Editing a helical minibinder against a bacterial hemoglobin

The target was a hemoglobin from Permianibacter aggregans, a member of the heme-binding globin family.

Target sequence: MTNACAATGNVLAEKLGRERVARIVHHFYARVREHPRLKVPFLQHVQDWPQHEAIISHFWWVMLGGEKYLDYRYALPSKHHEAGFTPELLQDWLALFNSTLADFLDDEDRAAWMVHAERIGQSLMHFHHHPPSALLLGNLAKEL

The starting design was an 82-residue minibinder with three helices: SVEEEIKEIIRELKRAYRRQRRRIRRRGDEDDEDALRFIEFALRLAMEYLKKVEEGELSEEEEEEALGQLETLLFMIRNLFP

Backbone model:
């Protein structure tokens, strides 16, 4: 039974449930607000913590294989990102997230979730440091 | 194979790219343009990885990690930006 479930979609979201995902996210952001380095950009940019946590809980729910339940469009505005997202802050973020997951999950589930977090973090760092695309520049050239 | 899987991801990313361009023509807000740049980034990365796989430049472990990265990007694009 367990192996058949793993073969059909590895749905960690269903194993954990929405409440548990939301609880983990809540505890993570409580720790972010107390973290000496991470708190700075998050306190500057987060106006409504319950709303932020609800949006991020949904994000992780979907990433872990859950069915969407919010009609929310996640955006990655590279030009308006004031957080100062650096490799050092990413490492701080991943370490705090990993320790938070360790408090709620066994090692197997923690590691599986962390693979997603690490891949997302690395991709966002690469995206934020990329120059404007050739397509965007080509479109501007046509208008000029 | 990893090569065939990357090629399928590229096809899916191209479809997402065309859909996003149509969306920009209708709305054209900054968030739609950010999403287009993200899809283009994913396409460029996928094509770079495909080339490395075809040329034998990656170990088996590196191929699996590259595929995992691309699957994560495609998943985000399909589920989080529409």
């Amino acid at each position: 039974m367990t192996n058949a479930c793993a073969a059909t979609g590895n749905v960690l979201a269903e194993k954990l449930g929405r409440e548990r995902v939301a609880r983990i996210v809540h505890h993570f952001y409580a720790r972010v607000r107390e973290h000496p380095r991470l708190k700075v950009p998050f306190l500057q940019h987060v106006q409504d913590w319950p709303q932020h946590e609800a949006i991020i809980s949904h994000f992780w729910w979907v990433m872990l294989g859950g069915e969407k339940y919010l009609d929310y469009r996640y955006a990655l505005p590279s030009k308006h990102h004031e957080a100062g997202f650096t490799p050092e802050l990413l490492q701080d973020w991943l370490a705090l997230f990993n320790s938070t997951l360790a408090d709620f999950l066994d090692d197997e589930d923690r590691a599986a979730w962390m693979v997603h977090a690490e891949r997302i973090g690395q991709s966002l760092m690469h995206f934020h440091h990329h120059p404007p695309s050739a397509l965007l520049l080509g479109n501007l050239a046509k208008e000029l | 194979s990893v090569e065939e899987e990357i090629k399928e991801i590229i096809r899916e990313l191209k479809r997402a790219y065309r859909r996003q361009r149509r969306r920009i023509r209708r709305r054209g807000d900054e968030d739609d343009e950010d999403a287009l740049r993200f899809i283009e980034f994913a396409l460029r990365l996928a094509m770079e990885y495909l080339k490395k796989v075809e040329e034998g430049e990656l170990s088996e472990e590196e191929e699996e990690e590259a595929l995992g990265q691309l699957e994560t990007l495609l998943f985000m694009i399909r589920n989080l930006f529409p």

The site combined two helical stretches of the target, around F59 to M63 and R119 to F127, with a loop running from K68 to S78. It offered hydrophobic side chains, exposed backbone and the positive charges of R73 and R119, which the binder met mainly with helices 2 and 3. All structures and binding effects described here were computed, and none is an experimental measurement. Each trial was built on the best design so far, called the reference, beginning with the starting design.

Trial 1. R44L + L73F + P82E was predicted to diminish binding. In binder helix 2, R44 had only grazed target H130, whereas L44 packed against target P132 and L140, and binder L43 and M47 also found hydrophobic partners. In helix 3, F73 lay against target S123 as the leucine had, still offering its hydroxyl no hydrogen bond. At the binder's C-terminus, E82 lost the proline's faint contact with target R73. The added packing did not explain the decline, and the edits were dropped.

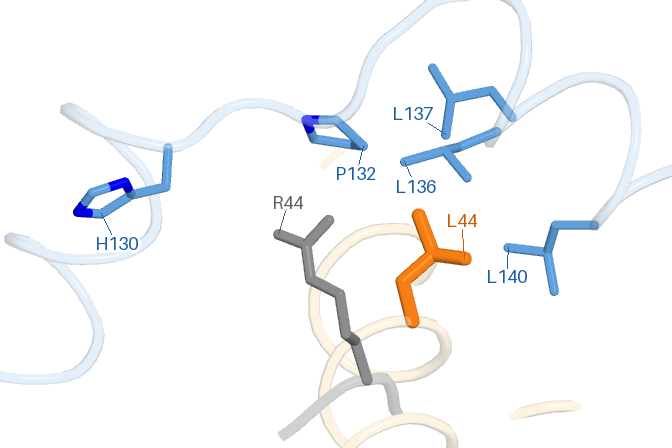
R44L near target H130, P132 and L140, with the old side chain in gray, the new one in orange and target residues in blue. These views use one predicted model apiece and draw its polar contacts as dashes; the text goes by what most predictions agree on, which may be fewer bonds.

Trial 2. Q69S + L80M left computed binding about the same. Both positions lay in binder helix 3. Q69 had packed against target R119 and hydrogen-bonded to S123, which the shorter serine scarcely reached. L80 had nestled among target F59, V62, M63 and Y74, with a backbone hydrogen bond to Y74, while M80 touched Y74 and P77 in a shifted pose. New packing by binder T72, F75 and M76 may have offset the losses. The reference stayed.

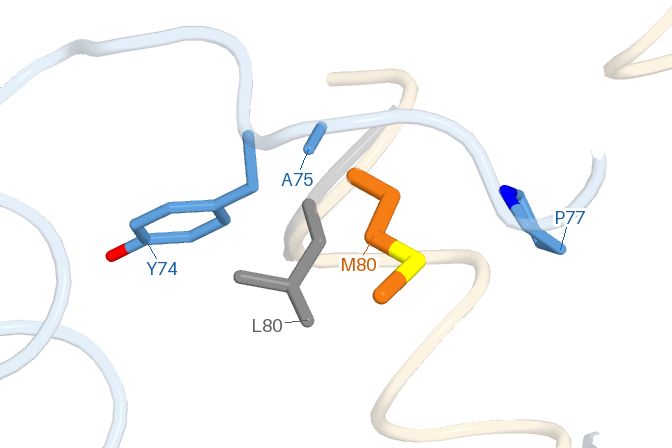
L80M near target Y74, A75 and P77, with the old binder overlaid on the new pose.

Trial 3. L36V + F81S ranked about level with the reference. Binder position 36, in helix 2, had no lasting target contact with either side chain. F81, at the end of helix 3, had covered target Y74, A75 and L76, whereas serine only brushed R73. The binder shifted and its T72 and F75 gained packing, perhaps making up for the missing ring. Neither edit was kept.

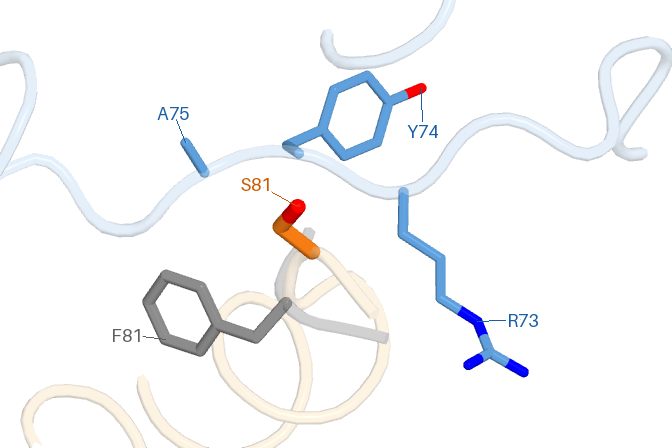
F81S beside target R73, Y74 and A75, with the old binder overlaid on the new pose.

Trial 4. R27W + R44D + L73Q was predicted to boost binding. R27, in a binder loop, had sat near the like charge of target R73, while W27 made no persistent contact. D44 in helix 2 packed against target L136, where the arginine had only grazed H130. Q73 in helix 3 retained the packing on target S123 and added a hydrogen bond that leucine could not make. Binder Y17 also reached target L140, although the salt bridges from binder D29, D31 and D32 to target R73 disappeared. Relief of repulsion and a polar partner for S123 were both plausible causes. This design became the reference.

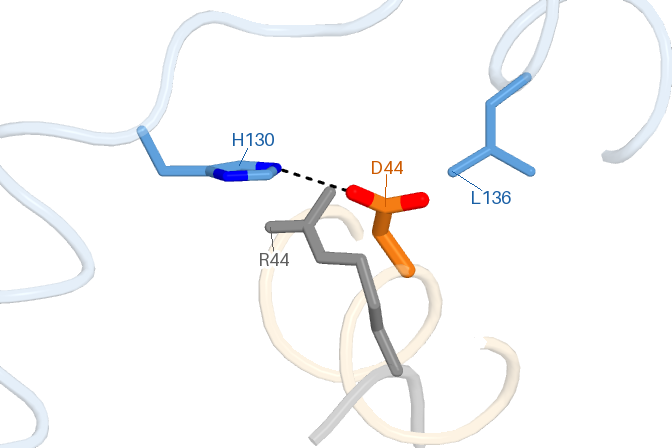
R44D beside target H130 and L136.

Trial 5. With K14A + L43K, computed binding hardly moved. K14 in binder helix 1 had formed a salt bridge with target E143, and both it and L43 in helix 2 had packed against target L140. Neither replacement held a contact. The pose shifted, and binder Q69 gained a hydrogen bond to the backbone of target R119. The contacts near L140 therefore looked dispensable in this setting, but the edits were not adopted.

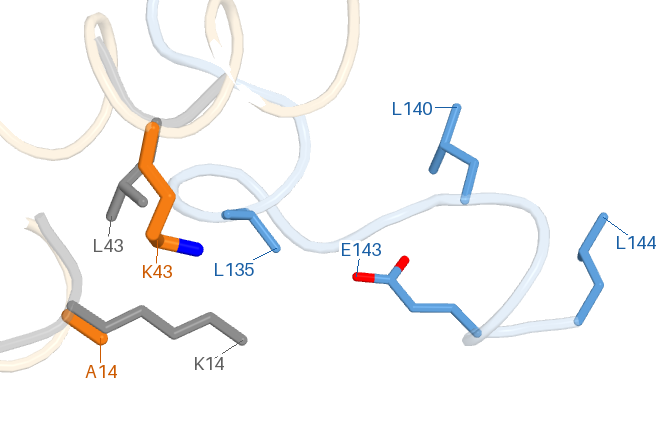
K14A + L43K near target L140, E143 and L144.

Trial 6. D31Y + F38L + D44N ranked worse. All three lay in binder helix 2. Y31 packed against target R73 and A75, where the aspartate had merely skimmed S78. L38 gave up the phenylalanine's packing on target F127, and N44 had only a weak hold on target L136. As the pose shifted, binder R37 also left F127 and binder Q69 lost its hydrogen bond to target S123. Uncovering the hydrophobic F127 ring may have cost more than the tyrosine and the restored R73 salt bridges returned. The reference was unchanged.

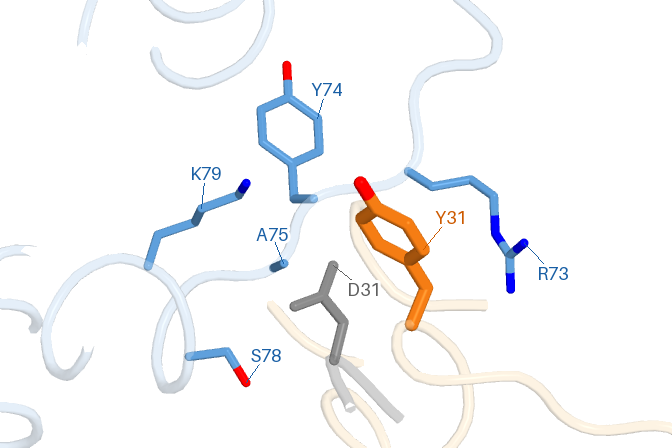
D31Y near target R73, A75 and S78.

Trial 7. Computed binding went up with F81L + P82V. At the end of binder helix 3, F81 had by then been resting on target P77, and leucine packed against Y74 instead. The terminal V82 touched target R73 less than the proline had. Binder D29 and D32 regained their salt bridges to R73, and binder M76 returned to target M63, though some other helix 3 packing was lost. The new tail may have seated better along the target loop. Both edits were carried forward.

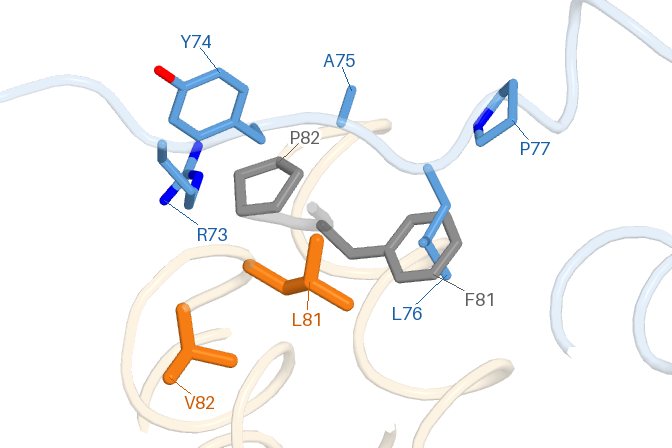
F81L + P82V along the target loop from R73 to P77.

Trial 8. R23E + F75L + L81K was expected to hurt binding. E23 in binder helix 1 removed a like charge near target R73 but formed no salt bridge. In helix 3, L75 kept the contact with target M63 and lost V62, while K81 left target Y74 to lie against the positively charged R73. Binder L80 also came away from target F59 and V62. A loosened end of helix 3 was a likely cause, and the edits were discarded.

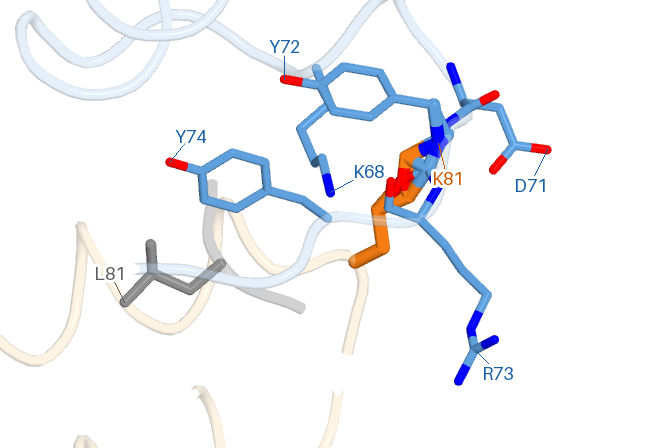
L81K near target R73 and Y74, with the old binder overlaid on the new pose.

Trial 9. D31W + L81W was predicted to bind far worse. In binder helix 2, W31 packed against target R73 and L76, where the aspartate had made only glancing contacts. W81 in helix 3 lay on target L76 and P77 in place of Y74, and binder M76 lost target M63. Two bulky rings on the same loop may have disturbed the fit, though the contacts did not account for so large a drop. The reference stood.

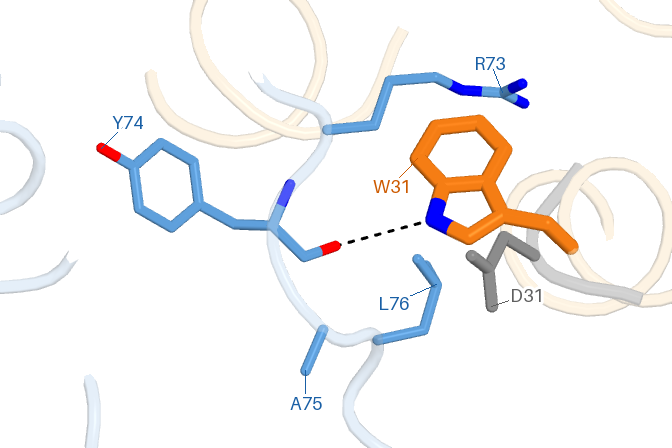
D31W against the target loop from R73 to L76.

Trial 10. Computed binding went down sharply with K14M + D31T + Q69L + L81E. M14 in binder helix 1 traded the salt bridge to target E143 for packing on L140 and L144, while T31 in helix 2 hardly touched the target. In helix 3, L69 still packed against target R119 but could not make the glutamine's hydrogen bonds to Q122 and S123. E81 lost the contact with target Y74, and binder N79 lost its backbone hydrogen bond to target K68. The new hydrophobic contacts apparently could not repay these losses. None of the edits was retained.

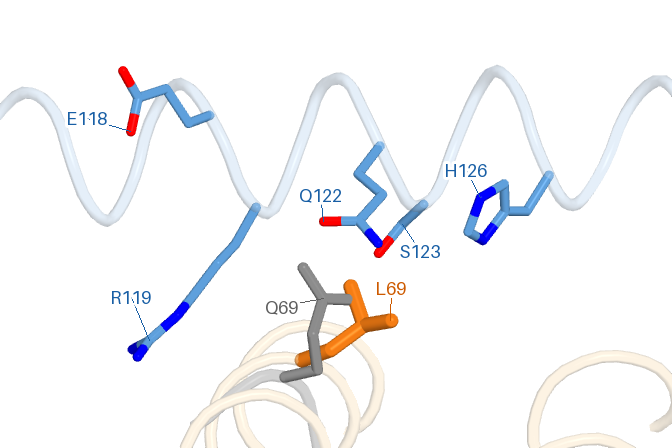
Q69L near target R119, Q122 and S123.

Trial 11. R23W + E40K made little difference to predicted binding. W23 in binder helix 1 removed the positive charge near target R73 and only brushed that residue. In helix 2, E40 had touched target L137, while the long K40 side chain spread over P132, L136, L137 and L140. Binder K14 lost target E143 and binder D44 lost target L136, so the gains and losses may have cancelled. The reference stayed.

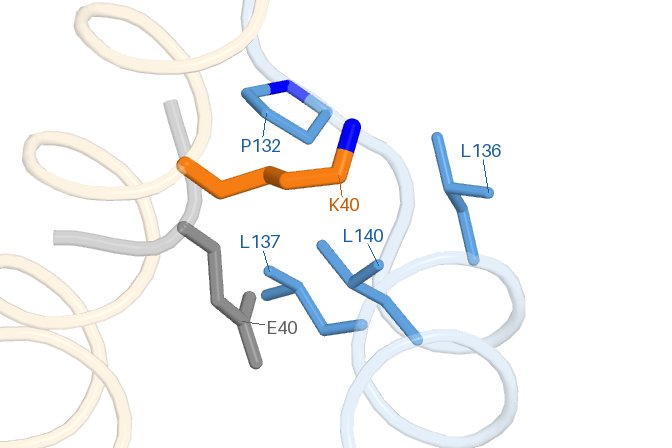
E40K among target P132, L136, L137 and L140.

Trial 12. E30Q + D31Q + M47F + F75H ranked about the same as the reference. In binder helix 2, position 30 stayed out of contact, Q31 hydrogen-bonded to the backbone of target R73, and F47 packed against target L136 and N139, where methionine had scarcely reached. In helix 3, H75 kept the packing on target M63 and replaced a hydrophobic contact with V62 by a hydrogen bond to its backbone. Why these additions brought no benefit was unclear, and they were set aside.

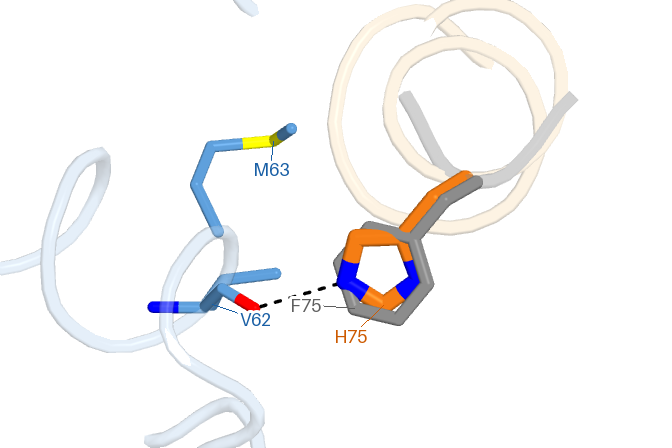
F75H beside target V62 and M63.

Trial 13. D29T + E30D was expected neither to help nor to hurt. T29, in the binder loop before helix 2, gave up the salt bridge to target R73, and neighbouring position 30 had no stable contact before or after. This suggested that the D29 bridge contributed little, as is common for exposed ion pairs. The edits were not kept.

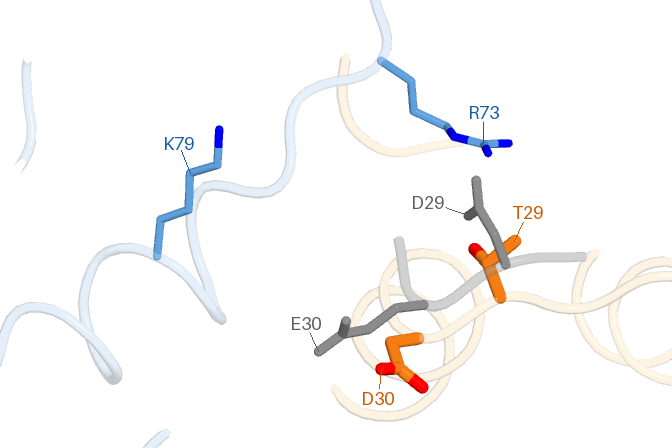
D29T + E30D near target R73 and K79.

Trial 14. D34N + E40Q + F41M + F75H was predicted to bind better. In binder helix 2, N34 exchanged a hydrogen bond with target S78 for packing on L76 and F127. Q40 added target L136 to its contact with L137, and the flexible M41 kept target H126 and F127 while extending to H130. H75 in helix 3 again bonded to the backbone of target V62. Since F75H had appeared in trial 12 without a net gain, the helix 2 edits may have mattered, with two fewer charges against hydrophobic surface. All four entered the reference.

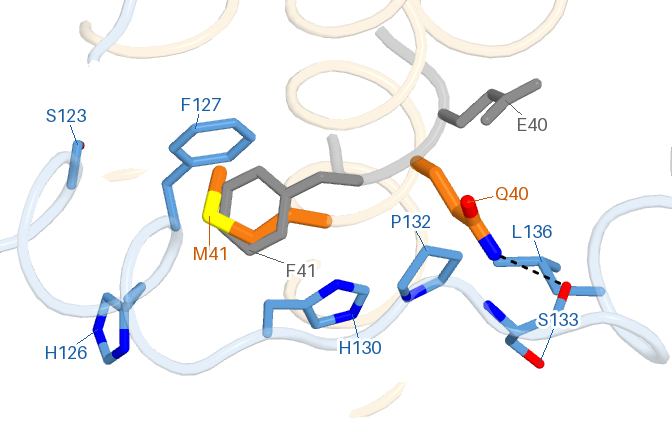
F41M + E40Q near target H126, F127, H130 and L136.

Trial 15. D29N + L81A ranked far worse. N29 in the binder loop lost the salt bridge to target R73, and A81 in helix 3 no longer reached target Y74 or L76. The pose shifted, breaking the links from binder D32 to target R73, N34 to target L76 and H75 to target V62. Given trial 13, the lost leucine was the likelier cause. Serine had been tolerated there in trial 3, however, so any dependence on position 81 seemed specific to the later interface. The edits were dropped.

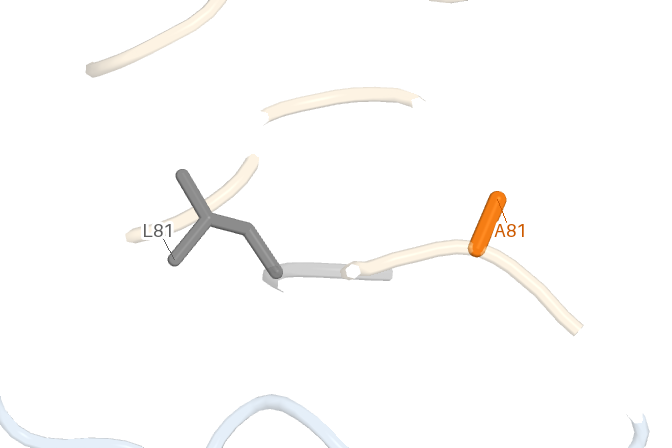
L81A, with the old binder overlaid on the new pose and no target residue close enough to be drawn.

Trial 16. E30N + G68Q + H75I was predicted to diminish binding. N30 in binder helix 2 lost a faint contact with target S78, while Q68 in helix 3 packed against target R119, which glycine had barely approached. I75 stayed on target M63, but its hydrocarbon side chain could not reproduce the histidine's hydrogen bond to the V62 backbone. Like leucine in trial 8, it failed to engage V62, a possible reason for the decline. The reference was retained.

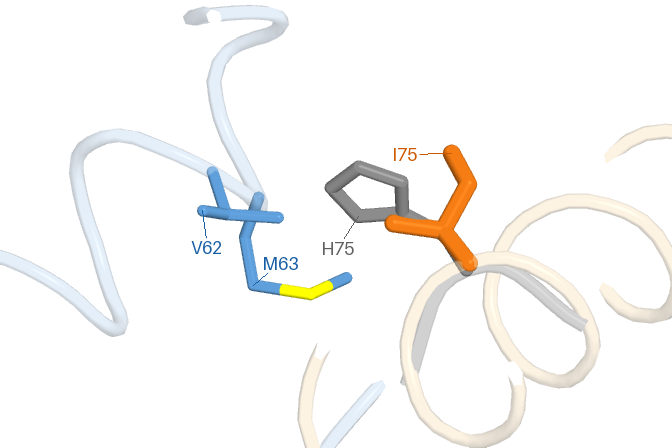
H75I beside target V62 and M63, with the old binder overlaid on the new pose.

The best design overall came from trial 14 and carried R27W + D34N + E40Q + F41M + R44D + L73Q + F75H + F81L + P82V. It ranked far better than the start, and its interface was predicted with confidence.

Final sequence: SVEEEIKEIIRELKRAYRRQRRRIRRWGDEDDENALRFIQMALDLAMEYLKKVEEGELSEEEEEEALGQLETQLHMIRNLLV

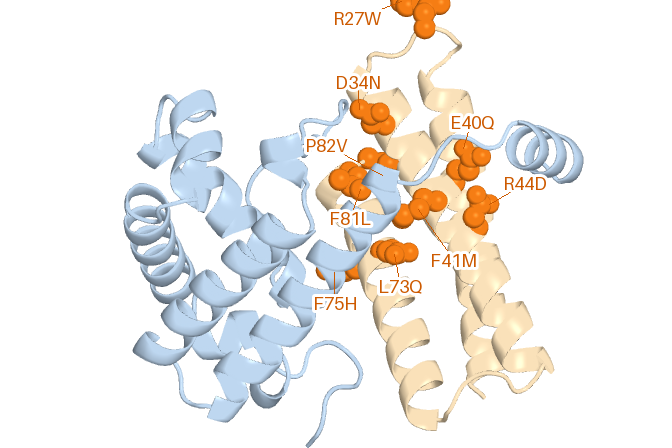
The final complex, with the target in pale blue, the binder in pale orange and the side chains that differ from the start as orange spheres.

Because edits always came in groups, preferences at single positions remained inferences. The predictions favored a hydrophobic core on binder helix 3, with M76 against target M63 and I120, L80 among target F59, V62, M63 and Y74, and a medium-sized leucine at 81 on target Y74 and L76. Around it they favored polar partners: binder Q69 and Q73 for target S123, and a ring at 75, histidine in the best design, that engaged both target V62 and M63. On helix 2, they favored covering target F127 with N34, R37, F38 and M41, and placing Q40 and D44 by target L136, with D44 also hydrogen-bonded to target H130.

The predictions disfavored designs with large aromatics at binder position 31, aliphatic residues at 75, or a charged, very small or very bulky replacement for L81. Extra packing near target L140 did not reliably improve computed binding, and individual salt bridges to target R73 or E143 appeared expendable.